Case Study: A Minibinder Against a Treponema DUF523 Domain-Containing Protein

The target is a DUF523 domain-containing protein from Treponema.

Target sequence: MKNIILLSHCLLNPLSQVRSEKERESMEPLLTWLTKNKIGIIQSACPETEVYGLRRWGHVREQFDNINYRKTCRSMINQKLDEVREYINNGYRLLAVVGIDGSPSCGINFSCSSEDWGGEISSIKDFTKIKNINYPHIPGIYMEELKKIFFENSIKTNFIAYNSRDRVSALIKNLESILEKD

Starting minibinder, the first baseline: GLTVEEYLELAREARRRYDASGGITFTEDDLIASLTQVLRDYRQDGATDDQLQVVIDEADRIVEEVR

Predicted complex (target, then binder):
Amino acid sequence: MKNIILLSHCLLNPLSQVRSEKERESMEPLLTWLTKNKIGIIQSACPETEVYGLRRWGHVREQFDNINYRKTCRSMINQKLDEVREYINNGYRLLAVVGIDGSPSCGINFSCSSEDWGGEISSIKDFTKIKNINYPHIPGIYMEELKKIFFENSIKTNFIAYNSRDRVSALIKNLESILEKD
Amino acid sequence: GLTVEEYLELAREARRRYDASGGITFTEDDLIASLTQVLRDYRQDGATDDQLQVVIDEADRIVEEVR
Repeated sequence: MKNIILLSHCLLNPLSQVRSEKERESMEPLLTWLTKNKIGIIQSACPETEVYGLRRWGHVREQFDNINYRKTCRSMINQKLDEVREYINNGYRLLAVVGIDGSPSCGINFSCSSEDWGGEISSIKDFTKIKNINYPHIPGIYMEELKKIFFENSIKTNFIAYNSRDRVSALIKNLESILEKD
Repeated sequence: GLTVEEYLELAREARRRYDASGGITFTEDDLIASLTQVLRDYRQDGATDDQLQVVIDEADRIVEEVR
């Protein structure tokens, strides 16, 4: 079986992630595993980079839950949908869509949320607002729109995520299990 | 996950970037944003409110010292 994967932009290009003092785990084991198994990689769009740029600071899901951001996400998803469909129509399997849990755009199982996050960064007088950020079991905005479009277009696949708490090895184990199913 | 001591050190690294820049290429706003992200990363790692407060106190101290 010839396999492709739709990989979240920031897993292939970690420089597009929001800026952080914390060193992030290398994705080299994931990329090596994909190459060894001859899995084709389709990289998803990064709506956060396209809309807000590389100099953005972290957002929450509520900041992206608006008409324009969702419309932008749908436009980017439709371009990837065309690419995915060409492979499916030629006998390839879409092994998985891979998200990044905790991301307000790319979360699969959970995303970051807060009712009172926003405004100018210079207006943060009280870091205790960070305590109000939680991680409900709801996908990020991009992934929410992607699931809707894939459902509307009858594309069935596995939705899994990288979770920094579990390390990349846990993601690879999930992919191995999926790959071994027919 | 990182320890609380490691998150405290990340906050201090942001302060050192501010100091090295003299507040010019890494501004006070950049410092506040960086400290915010350190705290968000800790929360995402599962920090309790009490654990998070330890790093919040350091972030507050850092901002007070540069203002």

Every structure and every binding effect described here was computed, not measured in a laboratory.

1. The first mutant, A33F/L39V, carried two edits in helix 2 and underperformed the baseline in silico. Ala33 had rested against the target's Ile121; Phe33 reached further, touching Val18, Arg19 and Trp57 as well. Leu39 had contacted Phe127 and Ile130, and Val39 kept only Ile130. The binder's Tyr7 also lost its hydrogen bond to Lys22. A plausible reason is that the shorter valine covered less of the target's nonpolar surface, although the two edits were not separated. The baseline was unchanged.

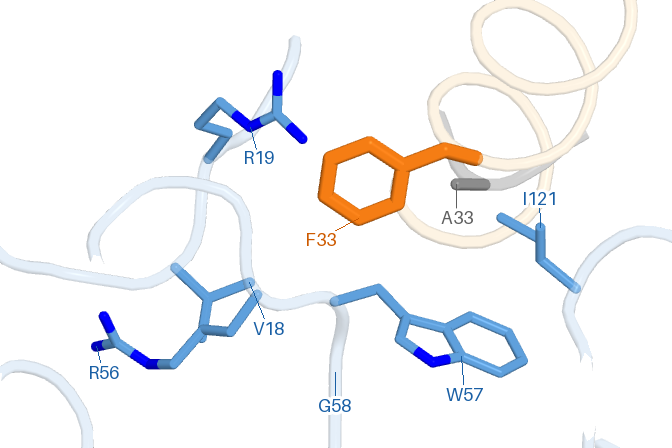
Close-up of A33F, with the old side chain in gray, the new one in orange and target residues including Val18, Arg19, Trp57 and Ile121 in blue. Throughout, dashed lines are the polar contacts of just the one model drawn; a bond that most other predictions lack is treated as absent in the text.

2. Mutant F26R/R43Y/D49N combined edits in a loop, helix 2 and helix 3, and it ranked lower than the baseline. Arg26 formed a salt bridge with the target's Glu21, which Phe26 had only grazed. Tyr43 gave up arginine's hydrogen bond to the backbone of Lys131 for one to the backbone of Ile133, and met Tyr135. Asp49 had lain against Lys131, where Asn49 made only marginal contact. Removing a negative charge beside that lysine may have contributed. None of the edits was kept.

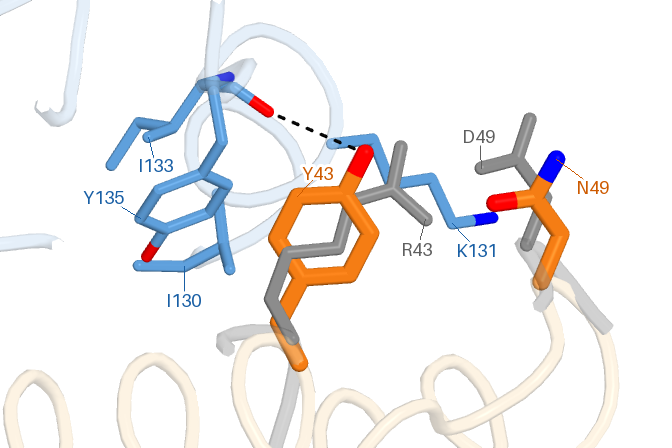
Close-up of R43Y and D49N beside target residues Ile130, Lys131, Ile133 and Tyr135.

3. Mutant L35F/L39K changed two leucines of helix 2, and its predicted affinity decreased sharply. In the baseline, Leu35 contacted the target's Phe127, and Leu39 contacted both Phe127 and Ile130. The model could not place the mutant reliably, so its new contacts cannot be read. A charged lysine is probably a poor match for the nonpolar pair that Leu39 had covered; the share owed to L35F is unknown. Both leucines stayed.

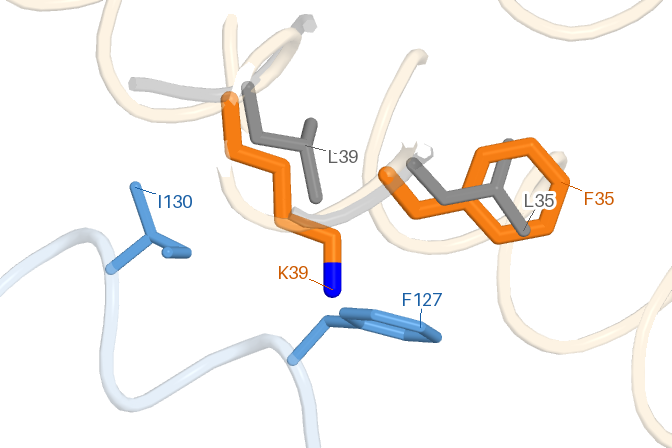
L35F and L39K laid onto the baseline's pose, near target residues Phe127 and Ile130.

4. Mutant R17I/R40H, with one edit in helix 1 and one in helix 2, was predicted to be deleterious. Arg17 had paired its charge with the target's Glu21, which Ile17 hardly reached. Arg40 had hydrogen-bonded to the backbone of Gly58 and His59; His40 instead contacted Cys112, Ile130 and Ile133 and hydrogen-bonded to Tyr135. The lost salt bridge is a likely contributor, since isoleucine carries no charge. The baseline kept both arginines.

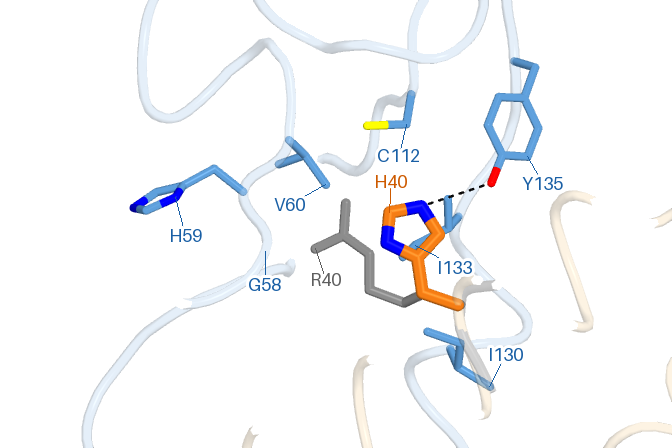
Close-up of R40H among target residues including Gly58, His59, Cys112, Ile133 and Tyr135.

5. Mutant Y7H/V38H/A59W placed one edit in each helix and was computed to be unfavorable. Tyr7 had hydrogen-bonded to the target's Lys22; His7 touched that lysine without the bond. His38 kept valine's contact with Glu21 and added Lys22. In helix 3, Ala59 had nestled against Phe127, yet the much larger Trp59 scarcely met it. Tryptophan may simply have been too bulky there, though the trial did not isolate it. All three edits were dropped.

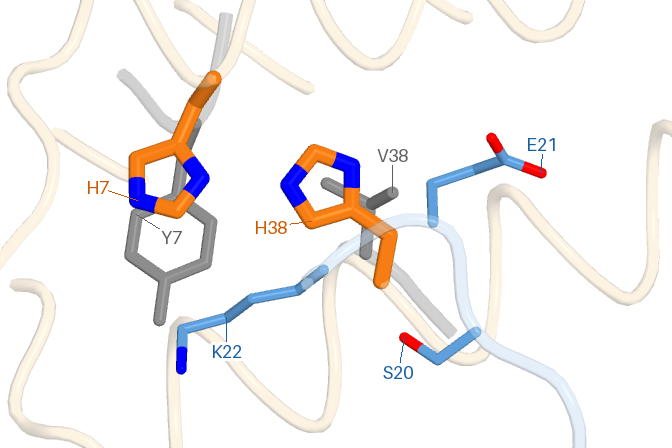
Close-up of Y7H and V38H near target residues Ser20, Glu21 and Lys22.

6. Mutant R43K/D60W, edited in helices 2 and 3, outperformed the baseline in silico. Lys43 preserved arginine's hydrogen bond to the backbone of the target's Lys131 but lost the broader contact with that residue. Trp60, like Asp60 before it, made only slight contact with Phe127. Elsewhere, Ser34 gained contact with Trp57 and Arg40 with Trp117, while Arg17 lost some contact with Glu21. These changes do not clearly explain the improvement, nor do they show which edit mattered. Lys43 and Trp60 both entered the new baseline.

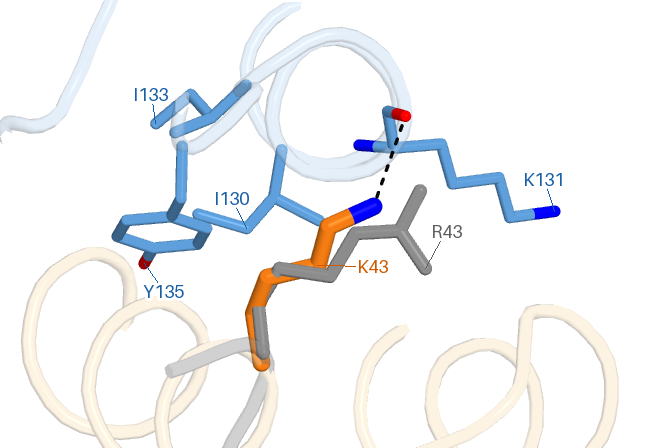
Close-up of R43K beside target residues Ile130, Lys131, Ile133 and Tyr135.

7. Mutant D49Y/I56R altered two helix 3 positions and ranked far lower. Asp49 had contacted the target's Lys131, and Ile56 had lain against Phe127 and Thr128. No trustworthy placement emerged for either new side chain. Putting a charged arginine where isoleucine had met a phenylalanine probably cost nonpolar contact, but the loss of Asp49 could have mattered too. Asp49 and Ile56 were retained.

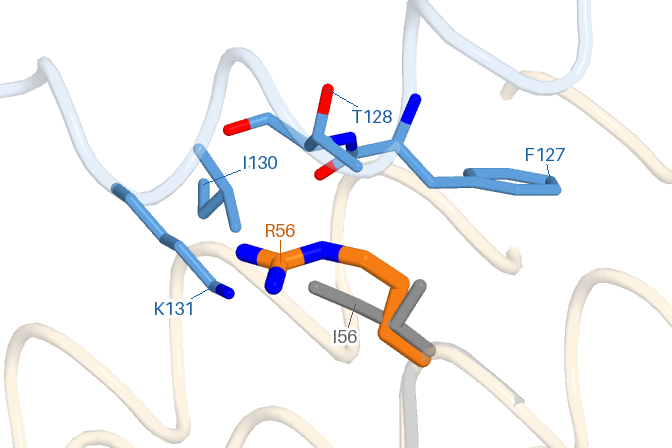
I56R laid onto the baseline's pose, near target residues Phe127, Thr128, Ile130 and Lys131.

8. Mutant D45A/G46Y/V63Y, with edits at the end of helix 2, in the following loop and in helix 3, underperformed by a wide margin in silico. Asp45 had formed a salt bridge with the target's Lys22; Ala45 only brushed Arg165. Tyr46 found no stable partner. Tyr63 held on to Phe127 and added Lys125, so contact at that position had not been lost. The missing charge pair at position 45 offers a reasonable partial explanation. The baseline stood.

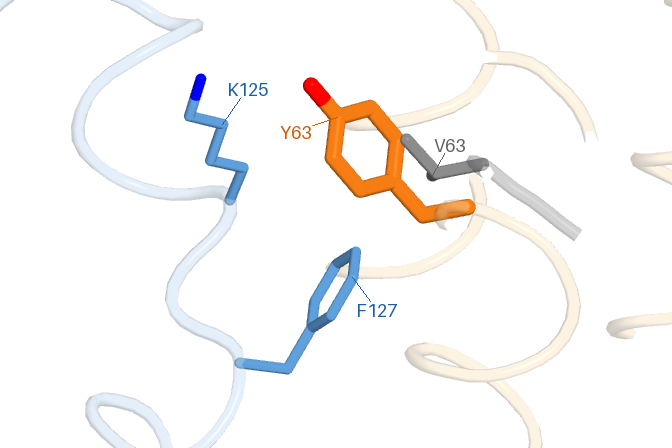
Close-up of V63Y with target residues Lys125 and Phe127.

9. Mutant R17K/D30T, edited in helices 1 and 2, was predicted to be neutral. Lys17 maintained arginine's salt bridge with the target's Glu21 and also lay against it. Thr30 made fuller contact with Trp57 than Asp30 had, but Ser34 lost its own contact with Trp57 and Ile32 lost Ile121. Because lysine and arginine are both positively charged, either could plausibly satisfy Glu21. Neither edit was carried forward.

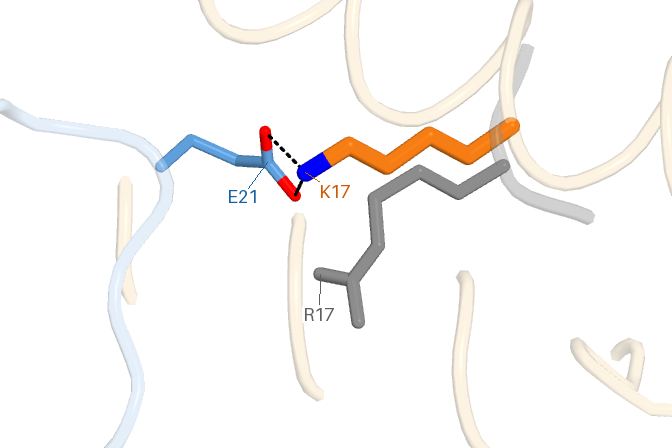
Close-up of R17K facing the target's Glu21.

10. Mutant Y7F/R40V/D41P made one edit in helix 1 and two in helix 2, and its predicted affinity fell steeply. Three polar links were at stake in the baseline: Tyr7 to the target's Lys22, Arg40 to the backbone of Gly58 and His59, and Asp41 to Ser20. The mutant's pose was too uncertain to show what replaced them. Proline commonly disrupts helices, so D41P may have been especially costly, but the trial cannot assign the blame. All three original residues remained.

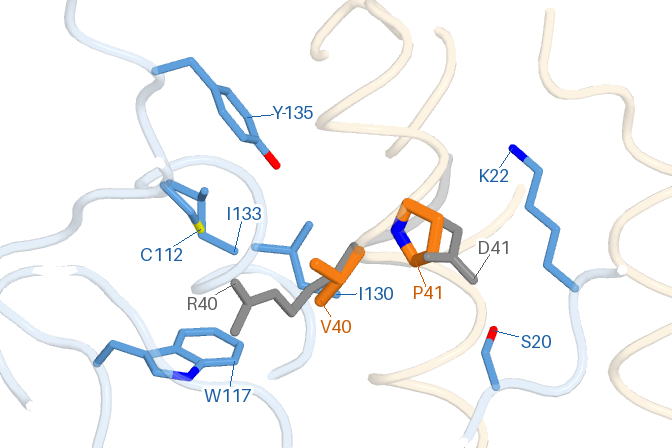
Close-up of R40V and D41P near target residues including Ser20, Lys22, Trp117 and Ile133.

11. Mutant L10A/L39K/K43Q, edited once in helix 1 and twice in helix 2, was computed to be strongly unfavorable. Leu10 had contacted the target's Glu21 and Lys22, Leu39 had covered Phe127 and Ile130, and Lys43 had hydrogen-bonded to the backbone of Lys131. The mutant could not be positioned with confidence. As before, a charged Lys39 would be expected to suit Phe127 and Ile130 poorly, while the other two edits remain possible causes. The baseline was kept.

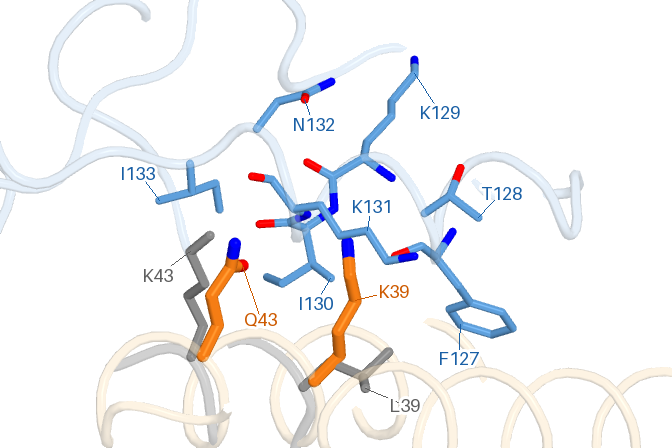
L39K and K43Q laid onto the baseline's pose, near target residues including Phe127, Ile130, Lys131 and Ile133.

12. Mutant L39Y/R67H, with one edit in helix 2 and one in the C-terminal loop, ranked far below the baseline. Leu39 had again contacted the target's Phe127 and Ile130, while Arg67 had hydrogen-bonded to the backbone of Ser122. Neither replacement could be placed dependably. Tyrosine is larger and more polar than leucine, which may have made it a poor substitute, but R67H clouds the reading. Leu39 and Arg67 were retained.

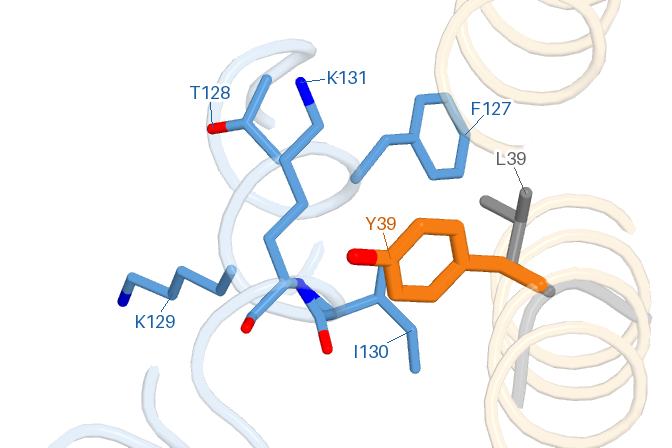
L39Y laid onto the baseline's pose, near target residues including Phe127, Ile130 and Lys131.

13. Mutant D30G/R40K, edited twice in helix 2, was predicted to be deleterious. Lys40 kept arginine's hydrogen bond to the backbone of the target's His59 but lost the one to Gly58, along with contact to Trp117; it touched Ile130 and Ile133 instead. Gly30 made little contact with Trp57, much as Asp30 had. Lysine therefore preserved the charge at position 40 but not all of arginine's contacts, a likely part of the decline. Both edits were discarded.

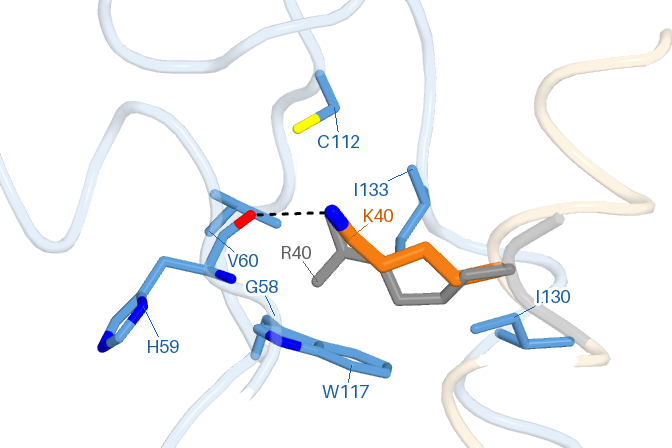
Close-up of R40K among target residues including Gly58, His59, Trp117, Ile130 and Ile133.

14. Mutant E13K/R40Y/Q44H, with one edit in helix 1 and two in helix 2, ranked higher than the baseline. Glu13 had sat near the target's Glu21, like charge facing like; Lys13 contacted Glu21 and hydrogen-bonded to its backbone. Tyr40 lay against Gly58, His59, Ile121 and Ile133, keeping a hydrogen bond to the backbone of His59. His44 added Gly102 to the existing contact with Tyr135. Relief of the charge clash at position 13 probably helped, but the gain belongs to the set. All three edits joined the baseline.

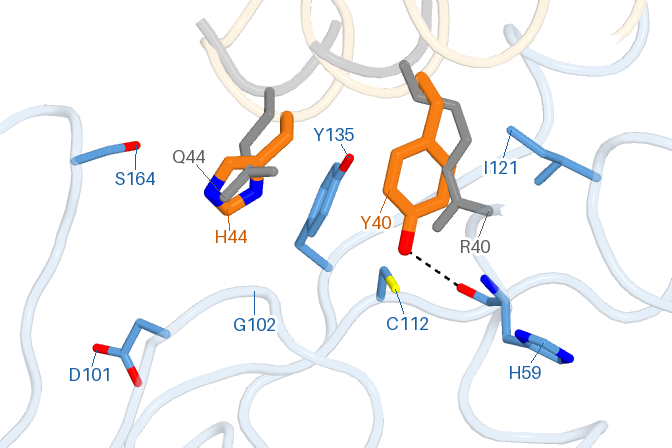
Close-up of R40Y and Q44H among target residues including His59, Gly102, Ile121 and Tyr135.

15. Mutant A14H/V38H/K43G, edited in helices 1 and 2, saw its predicted affinity decrease greatly. Ala14 and Val38 had both contacted the target's Glu21; His14 only skimmed it, and His38 had no lasting partner. Lys43 had touched Ile130, Ile133 and Tyr135 and hydrogen-bonded to the backbone of Lys131. Gly43 left just a hydrogen bond from its own backbone to Tyr135. Glycine has no side chain to replace lysine's contacts, a probable factor among several. The baseline did not move.

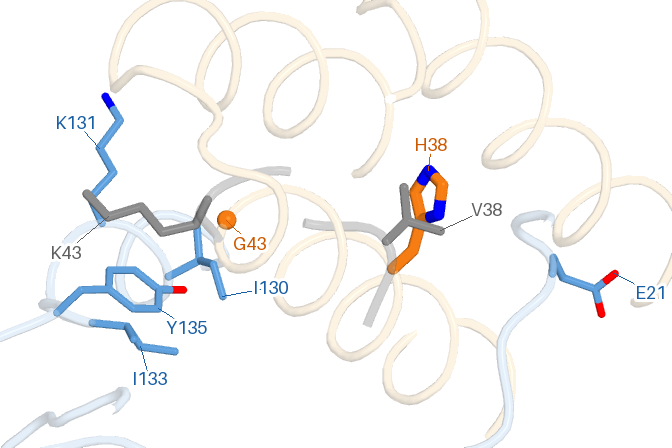
Close-up of V38H and K43G near target residues including Glu21, Ile130, Lys131 and Tyr135.

16. Mutant T36R/W60D/R67Q, spanning helix 2, helix 3 and the C-terminal loop, was predicted to be beneficial. Thr36 had contacted the target's Ile121, Ile124, Phe127 and Ile130; Arg36 met Trp117, Ile124 and Phe127. Asp60 restored the starting residue and gave up tryptophan's contact with Phe127. Gln67 lightly touched Lys125, where Arg67 had lacked a steady partner. Arginine's long, partly nonpolar side chain may have suited the surface around Trp117, but no edit was tested alone. All three became part of the baseline.

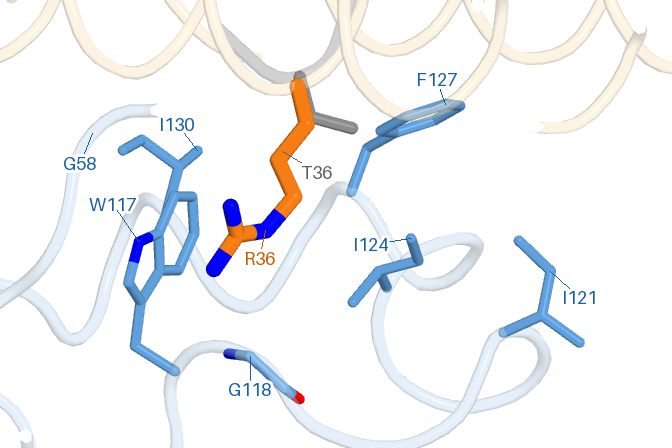
Close-up of T36R among target residues including Trp117, Ile121, Ile124 and Phe127.

17. Mutant L35D/K43Q changed two helix 2 residues and underperformed badly in silico. Leu35 had contacted the target's Phe127. Lys43 had lain against Ile130, Ile133 and Tyr135, with hydrogen bonds to the backbone of Lys131 and Ile133. The mutant's placement was unreliable. A negatively charged aspartate is likely to be a poor partner for Phe127, though K43Q may also have contributed. Leu35 and Lys43 stayed in place.

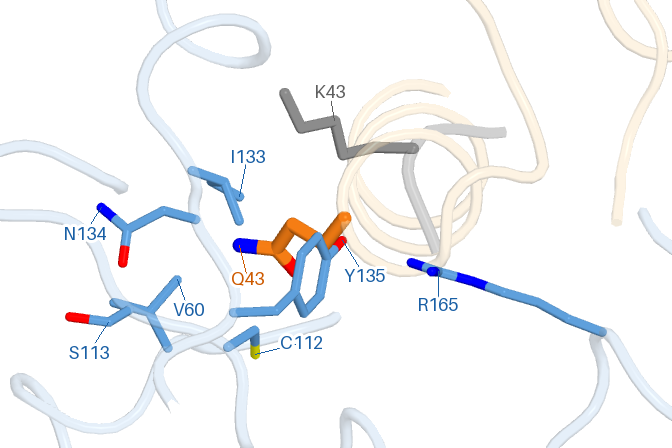
K43Q laid onto the baseline's pose, near target residues including Cys112, Ile133, Tyr135 and Arg165.

18. Mutant L39M/Y40E, with neighboring edits in helix 2, ranked lower than the baseline. Met39 preserved leucine's contacts with the target's Phe127 and Ile130. Glu40, by contrast, lost tyrosine's contacts with Gly58, His59, Cys112 and Trp117 and its hydrogen bond to the backbone of His59, reaching Ile130 and Ile133 instead. Replacing an aromatic ring with a charged side chain probably hurt, although L39M was not tested separately. Leu39 and Tyr40 were kept.

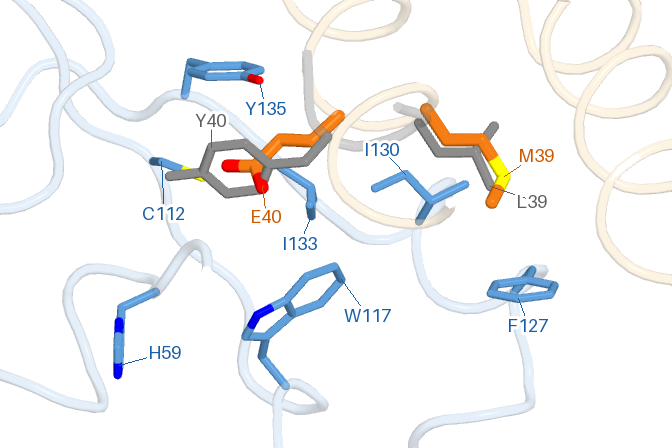
Close-up of L39M and Y40E among target residues including His59, Trp117, Phe127, Ile130 and Ile133.

The overall best was therefore the T36R/W60D/R67Q mutant. Relative to the start it carried E13K, T36R, R40Y, R43K, Q44H and R67Q, with Asp60 restored, and it ranked far higher in silico.

Final design: GLTVEEYLELARKARRRYDASGGITFTEDDLIASLRQVLYDYKHDGATDDQLQVVIDEADRIVEEVQ

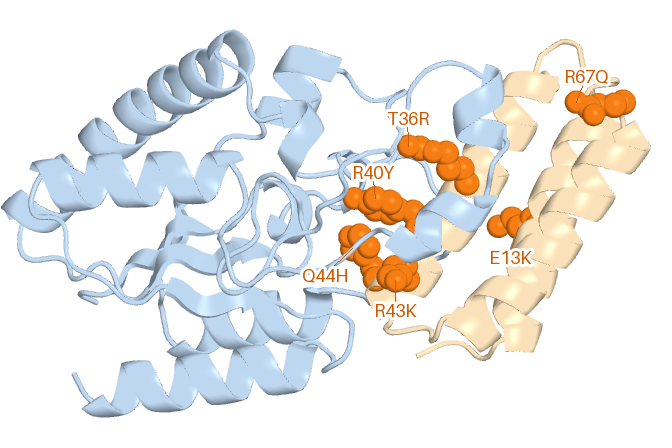
The whole final complex, with the target in pale blue, the binder in pale orange and the side chains that differ from the start as orange spheres.

What this target wants from a binder, as far as the predictions show, is first a nonpolar core. They favor leucine at binder positions 35 and 39, against the target's Phe127 and Ile130. No replacement tried at either position ranked higher, including valine, methionine, tyrosine and lysine at 39, though each came with another edit. Ile56, Ala59 and Val63 in helix 3 extend this contact with Phe127, and the predictions give no support for arginine, tryptophan or tyrosine, respectively, in their place.

Around that core, charge should be complementary. Glu21 favors a positive residue at position 17, where lysine matched arginine, and probably at 13, where lysine arrived in a successful set. Lys22 appears to favor Asp45, Asp41 and the hydroxyl-bearing Tyr7, while Lys131 appears to favor Asp49. Proline within helix 2 is best avoided.

Position 40 favors tyrosine near His59 and Trp117; histidine, lysine, valine and glutamate all appeared in mutants that ranked lower. Position 43 favors lysine, which can reach the backbone of Lys131, over glutamine, glycine or tyrosine. Arg36 and His44 also look favorable, but only as members of successful combinations. Position 60 remains unresolved, since tryptophan and aspartate each arrived in a mutant that ranked higher.